# Reading a Minibinder Interface on a Bacterial Histidine Phosphatase

## The starting pose

The target is a histidine phosphatase family protein from bacteria, and the sequence shown may be only one of its domains. The binder is a 69-residue minibinder. Every structure and every binding outcome below is a computed prediction; nothing here has been measured.

Target sequence: MDLIIVRHARPQRIENNDTGSPADPSLSELGVKQAEAVANFLREEKVDRIVSSSMKRAVETAQPLSSMVNKTISQRDDLRESDHNSSSYIPVEEMTYDSAPVQAYMNDPQAVFEGDYDAFRNRVVGAFNDLIVTHKGETVVVFCHGMVTSVYLQTLWELENPFMIQPDYTGITRVQASSSGFRTVRSINETGHVRDLIERPKFGKKN

Starting binder sequence: MKKLKEYERDGYRIIIEIDEYDNVYLTIIDENGKESHQDLSLAMVQSEEEKRKLIEKHPETAFNYVKSR

A model of the two together, with the target as the first chain:
């Protein structure tokens, strides 16, 4: 079976929504263009099933492909991002070297593996394993999030930490799962469809 | 943007570029001139050795996929 893993397109920024409810932004105007681009790129694929995180930005990213190939979107709560309960959403590409999350990682990289992060990794790995077992012989397109994809790649490639590979908005990662239990990363962050529509992180060491 | 490496393999042209923020851009061009792109952000990778390992591993994985499809 084949997993085609797509990070959701660029959402609107929400800074303290003041409702006390978790932030769940819609796509930005650029995000709509990105969602259309990934759908056009994938429309000729063998698409047996479309699965999405239940978060609005992921569902909206899946909608153009769903319409083009006439497949319904199955939503899953276990594919939600690590921060799905947060009252704010700031795209990681807008973070700087001085950002609190970046500084926390740089000061203590091992802390990312303690506490709630192990539960997040187990949830993500469990979600993909369930899709693999349930959809044998199928090609499943999965619309989800940056940290969901990064943690899955960390697990499959035995990376030191989940931040070593970050997909772009609508970046495509392909995993082949065999009946013998092999999980093969086929591609990472394919971006040919959106190369002129994405912004790259600016928090490298040179700044 | 800097070119880190450009080489040919089995009739494919492989181009690896890096920007000032450690974003790595991988382009693979097949014998018909069709391009594929797989990119990495290494900004959060603290170890230069781990960066080097990823820059070696990623193009090999990407090439095997492009060749097999």
């Amino acid at each position: 079976m084949d997993l085609i893993i797509v990070r959701h397109a660029r959402p609107q920024r929400i800074e303290n929504n003041d409702t006390g409810s978790p932030a769940d932004p819609s796509l930005s105007e650029l995000g709509v263009k990105q969602a259309e681009a990934v759908a056009n790129f994938l429309r000729e694929e063998k698409v047996d099933r479309i699965v999405s995180s239940s978060m609005k930005r992921a569902v909206e990213t899946a909608q153009p492909l769903s319409s083009m190939v006439n497949k319904t979107i199955s939503q899953r709560d276990d594919l939600r991002e690590s921060d799905h309960n947060s009252s704010s959403y700031i795209p990681v590409e807008e973070m700087t070297y001085d950002s609190a999350p970046v500084q926390a990682y740089m000061n203590d990289p091992q802390a990312v593996f303690e506490g709630d992060y192990d539960a997040f990794r187990n949830r993500v790995v469990g979600a993909f394993n369930d899709l693999i077992v349930t959809h044998k012989g199928e090609t499943v397109v999965v619309f989800c999030h940056g940290m969901v994809t990064s943690v899955y790649l960390q697990t499959l490639w035995e990376l030191e930490n989940p931040f070593m590979i970050q997909p772009d908005y609508t970046g495509i990662t392909r995993v082949q799962a065999s009946s013998s239990g092999f999980r093969t990363v086929r591609s990472i962050n394919e971006t040919g469809h959106v190369r002129d529509l994405i912004e790259r992180p600016k928090f490298g060491k040179k700044n | 943007m800097k070119k880190l490496k450009e080489y040919e393999r089995d009739g494919y042209r492989i181009i690896i570029e890096i920007d000032e923020y450690d974003n790595v851009y991988l382009t693979i061009i097949d014998e018909n001139g069709k391009e594929s792109h797989q990119d990495l952000s290494l900004a959060m990778v603290q170890s230069e050795e781990e960066k080097r390992k990823l820059i070696e591993k990623h193009p090999e994985t990407a090439f095997n996929y492009v060749k097999s499809r």

The binder meets the target with two strands, a loop and a long helix. On strand 3, N23 and Y25 pack on the target's R200. On strand 4, H37, Q38 and D39 run beside the target's 188–192 stretch, and D39 also forms salt bridges with the target's R195 and R200. The loop after strand 4 places A43 and M44 against the target's F203. Helix 1 then lays L54 over the target's M164 and I165, K57 and T61 against its W157, and Y65 near its R174 and R186.

This surface mixes a basic patch (R195, R200, K202, K205, K206) with a greasy one (W157, M164, I165, F203). Before reading each outcome, ask which patch the residue faces and what the new side chain offers it. Each mutant is built on the incumbent, the best design so far, and replaces it only if predicted to bind better.

## Strand 4 and the start of helix 1

The first mutant carries two swaps, Q38E and S41Q, both on strand 4. Together they likely make it a much looser binder than the incumbent, which stays. In the incumbent, Q38 packs on the target's S187 and E190, and its side chain hydrogen-bonds to the backbone of I188. S41 only grazes M164, Q166 and P201. The model finds no reliable placement for the mutant, so its new contacts can't be read. One plausible factor is that E38 brings a negative charge toward the target's E190, but the pair doesn't show which swap does the harm.

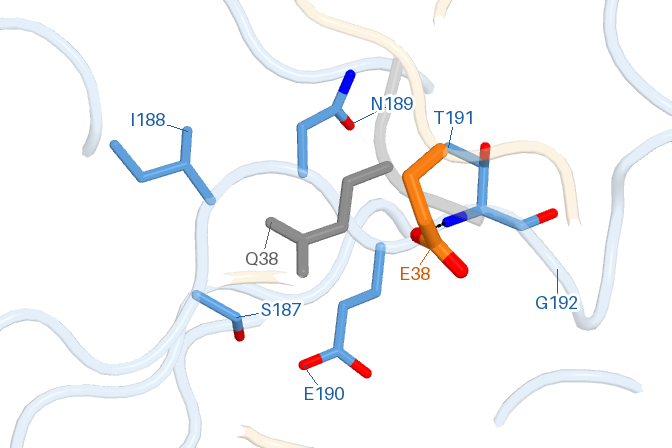
Q38E beside the target's S187 to G192, with the old side chain in gray, the new one in orange and the target's residues in blue. Each close-up shows one of several predicted models, with close polar atoms joined by dashes; the description keeps to bonds found in a majority of the models.

Next comes E48L, at the start of helix 1. Predicted affinity for the target: far worse, and the incumbent stays. E48 forms a salt bridge with the target's K205. Leucine has no charge to offer that lysine, which probably contributes to the loss. Again the model gives no trustworthy pose.

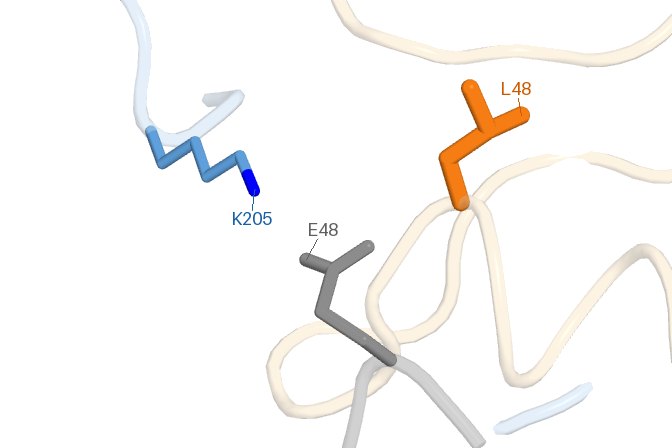
E48L laid onto the earlier design's pose, near the target's K205.

Carrying H37K and A43M, the next mutant is predicted to bind far worse than the incumbent, which is kept. H37, on strand 4, pairs backbone to backbone with the target's T191, packs on G192 and R195, and hydrogen-bonds to R195. A43, in the following loop, packs on F203. The mutant's pose is too uncertain to interpret. Lysine would set a positive charge near the positive R195, a likely handicap, while methionine asks for more room than alanine beside F203. The two effects can't be separated here.

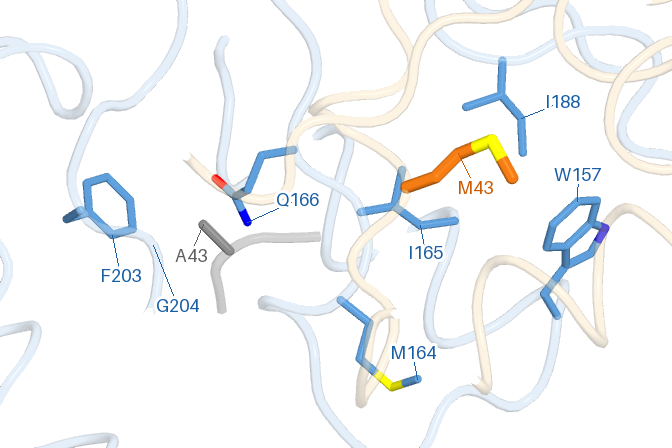
A43M laid onto the earlier design's pose, near the target's W157, M164, I165, Q166, I188, F203 and G204.

The following mutant pairs S41I on strand 4 with E50Q on helix 1. Bearing both, the binder is predicted to hold the target far less strongly, so the incumbent stands. This time there are contacts to read. I41 gains a backbone-to-backbone hydrogen bond with the target's Q166 and packs on R200 and P201. Q50 loses the steady packing that E50 had on M164, and M44's backbone hydrogen bond to Y105 disappears. A greasy isoleucine may suit charged R200 poorly, but the contacts don't fully explain so large a drop.

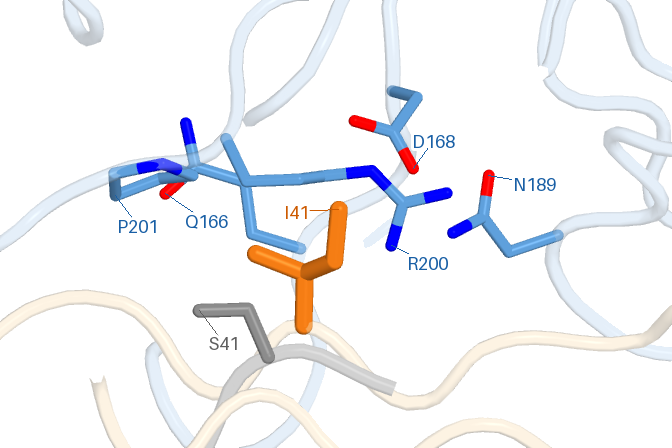
S41I near the target's Q166, D168, N189, R200 and P201.

E50K tests the same helix position alone. With lysine in place, the target is predicted to be engaged about as well as by the incumbent, which is retained. E50 packs on the target's M164 but sits close to the like-charged E160. K50 keeps the packing and removes the repulsion, yet no salt bridge to E160 appears. Without that new attraction, a neutral result is understandable.

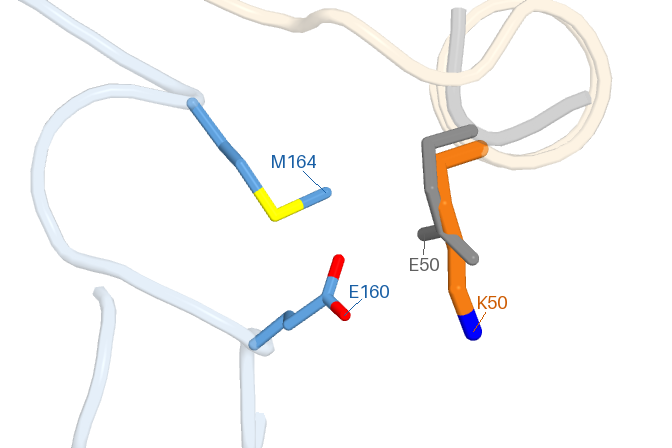
E50K near the target's E160 and M164.

## The turn into strand 3

E20D shortens an acidic side chain in the loop before strand 3. Under this swap, predicted binding is about unchanged, and the incumbent remains. E20 makes only slight contact with the target's K206; D20 touches K206 and N207 just as lightly. The charge is the same and neither version is firmly engaged, so little is at stake.

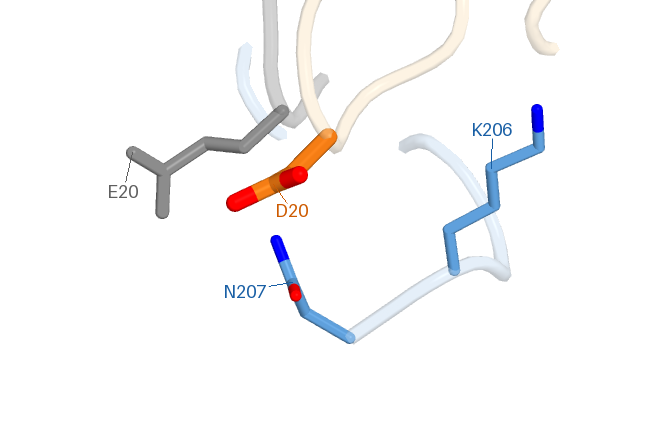
E20D near the target's K206 and N207.

D22R, at the start of strand 3, reverses a charge. It likely makes the binder neither clearly tighter nor looser than the incumbent, which stays. D22 hardly meets the target's K205, whereas R22 packs on it and its side chain hydrogen-bonds to K205's backbone. E20 also gains a salt bridge with K206. These additions look helpful on paper, but placing arginine beside a lysine probably costs something in return.

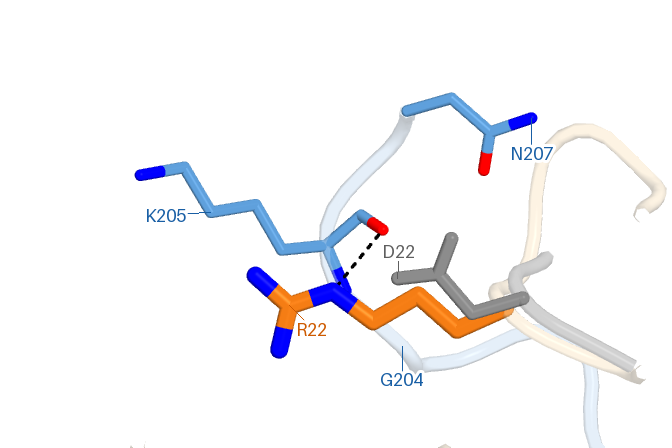
D22R near the target's G204, K205 and N207.

## The loop into helix 1, and the helix's far end

Now the loop after strand 4 takes two swaps, L42K and Q46D. Predicted affinity for the target: far worse, with the incumbent unchanged. L42 lies at the edge of contact with the target's M164, and Q46 packs on Y105. The mutant has no dependable pose. Both swaps introduce charge near largely uncharged neighbors, which may be unfavorable, but neither is tested alone.

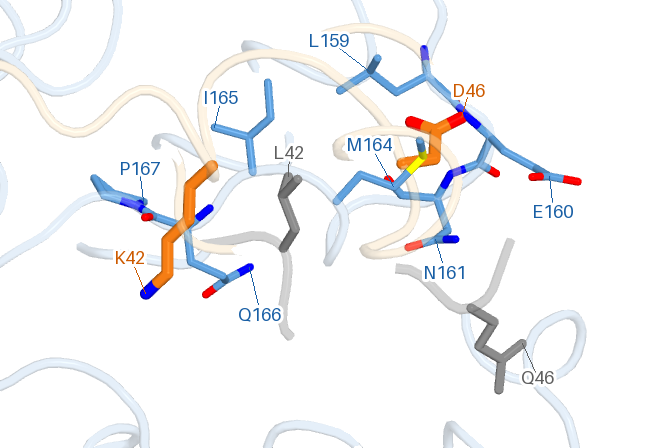
L42K and Q46D laid onto the earlier design's pose, near the target's L159 to N161 and M164 to P167.

Another double mutant combines Q46W with Y65I, near the far end of helix 1. Carrying both, the binder is predicted to bind far worse than the incumbent, which holds its place. Y65 hydrogen-bonds to the target's R174 and packs on R174, R186 and S187. Isoleucine has neither a hydroxyl nor an aromatic ring to offer those arginines, a likely loss. Q46W puts a much bulkier side chain near Y105, so blame can't be assigned, and no clear pose emerges to help.

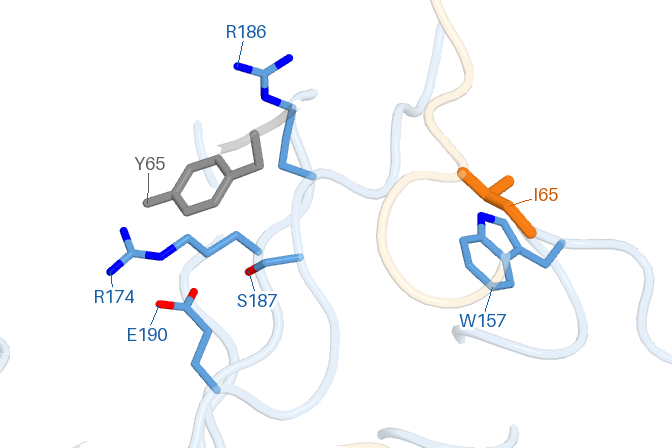
Y65I laid onto the earlier design's pose, near the target's W157, R174, R186, S187 and E190.

## The greasy contact around I165

L40E changes a strand 4 residue that packs on the target's I165. Bearing it, the binder is predicted to hold the target less strongly, and the incumbent stays. E40 leaves I165 and lightly touches N189. There is compensation: H58 on helix 1 packs on I188 and hydrogen-bonds to its backbone, and D39 no longer crowds D168. Still, trading a greasy side chain for a charged one beside isoleucine probably outweighs these gains.

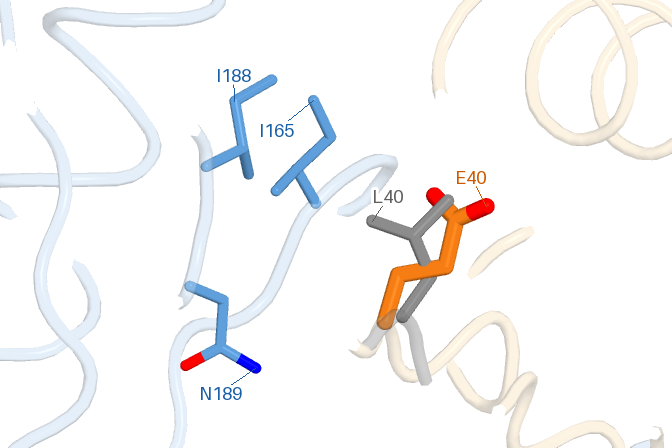
L40E near the target's I165, I188 and N189.

L40Y comes together with L54V on helix 1. With both in place, the target is predicted to be engaged less well than by the incumbent, which is kept. Y40 only skims I165, Q166 and N189, while V54 still packs on M164 and I165. E50 gains packing and a hydrogen bond with N161, and K57's side chain bonds to W157's backbone. The weakened greasy contact at position 40 is one possible reason, though L54V may share in the loss.

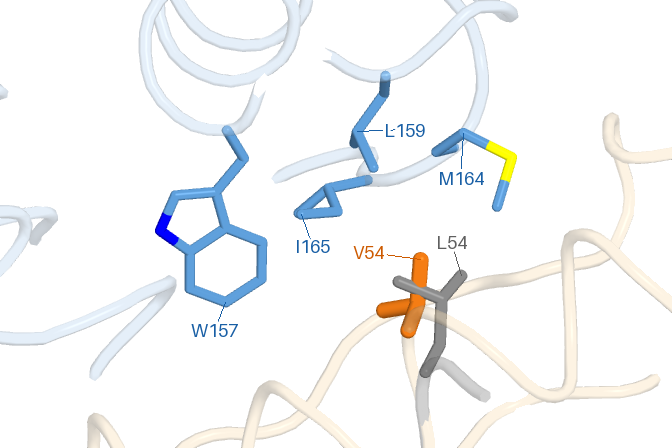
L54V near the target's W157, L159, M164 and I165.

## Strand 3 against R200

N23D is a small change in size but not in chemistry. Under it, predicted binding is far worse, and the incumbent stands. N23 packs on the target's R200, and its side chain hydrogen-bonds to the backbone of P201. Charge alone would suggest that aspartate suits R200, so the likelier issue is losing the amide beside P201. The mutant's pose is too uncertain to confirm this.

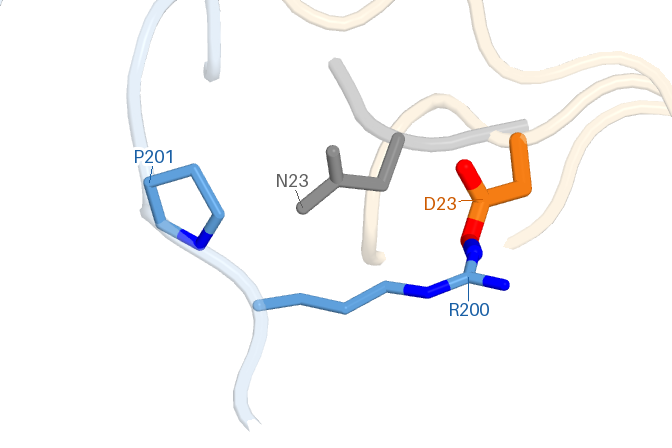
N23D near the target's R200 and P201.

## Strand 4 and helix 1 revisited

H37Y returns to the strand 4 residue beside R195. It likely makes the binder far tighter than the incumbent, so this mutant becomes the new incumbent. Y37 keeps the backbone pairing with T191 and the packing on G192 and R195, but gives up histidine's hydrogen bond to R195. Elsewhere, E20 gains a salt bridge and packing with K206 and a backbone pairing with N207, while D39 stops packing on R200. A larger aromatic ring may simply pack better against arginine, though the contacts don't fully account for the size of the gain.

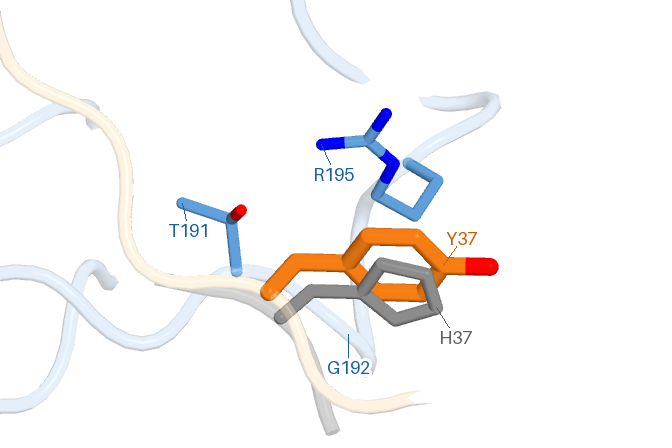
H37Y near the target's T191, G192 and R195.

With Y37 now carried forward, the next mutant adds S41Q and K57R. Predicted affinity for the target: better, and both swaps join the incumbent. S41 made only glancing contacts. Q41 packs on Q166 and P201 and hydrogen-bonds to D168, plausibly because its side chain is longer and still polar. R57 keeps K57's packing on W157 and adds a side-chain hydrogen bond to that residue's backbone. Backbone pairings of E20 with N207 and D39 with N189 are lost. The gain belongs to the pair; neither swap is isolated.

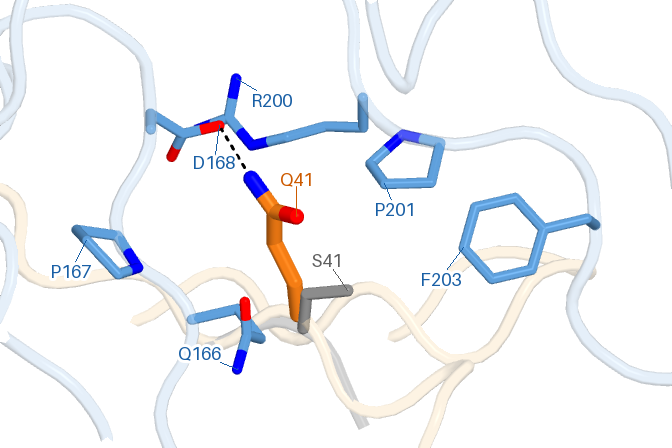
S41Q near the target's Q166, P167, D168, R200, P201 and F203.

Q38E is tried again, now with E50K. Carrying both, the binder is predicted to bind far worse than the incumbent, which is retained. Q38 packs on S187, I188 and E190 and hydrogen-bonds to I188's backbone; E50 packs on M164. No reliable pose replaces these contacts. E50K alone was roughly neutral on the earlier incumbent, so suspicion leans toward the negative charge E38 brings near E190, without proving it.

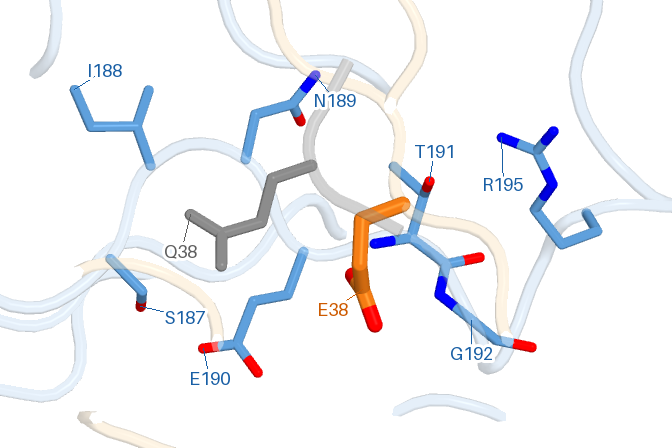
Q38E laid onto the earlier design's pose, near the target's S187 to G192 and R195.

The best design overall is therefore the starting binder with H37Y, S41Q and K57R, and it is predicted to bind far better than the start.

Final binder sequence: MKKLKEYERDGYRIIIEIDEYDNVYLTIIDENGKESYQDLQLAMVQSEEEKRKLIERHPETAFNYVKSR

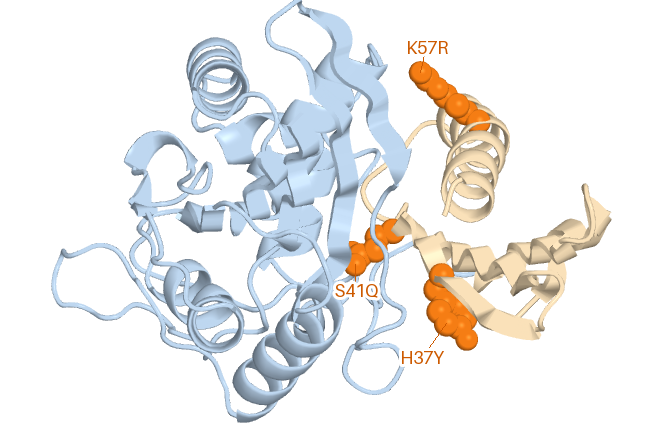
The whole final complex, with the target in pale blue, the binder in pale orange and the side chains that differ from the start as orange spheres.

## What this target wants from a binder

The predictions favor an aromatic residue at position 37, beside the target's R195: tyrosine does far better than histidine, while lysine fails in company with A43M. Near the basic patch, they favor keeping E48 for K205 and N23 for R200 and P201, since changing either alone is costly. D39, with its salt bridges to R195 and R200, looks worth keeping, though it is never tested.

Position 38 appears to want a neutral, polar glutamine; glutamate fails in both pairings. Position 41 seems to suit a longer polar side chain that reaches D168. Glutamine there appears in one gain and one failure, the latter alongside Q38E, and isoleucine appears only in a failure. At position 40, leucine is favored against I165, and glutamate is the clearest thing to avoid.

On helix 1, arginine at 57 goes with a gain beside W157, and Y65 looks valuable near R174 and R186, but both were changed only alongside other swaps. Positions 20, 22 and 50 tolerate the single swaps tried, so they offer freedom more than strength. The broader lesson is to match the local patch and to distrust contact tallies: several mutants gain contacts without any predicted improvement.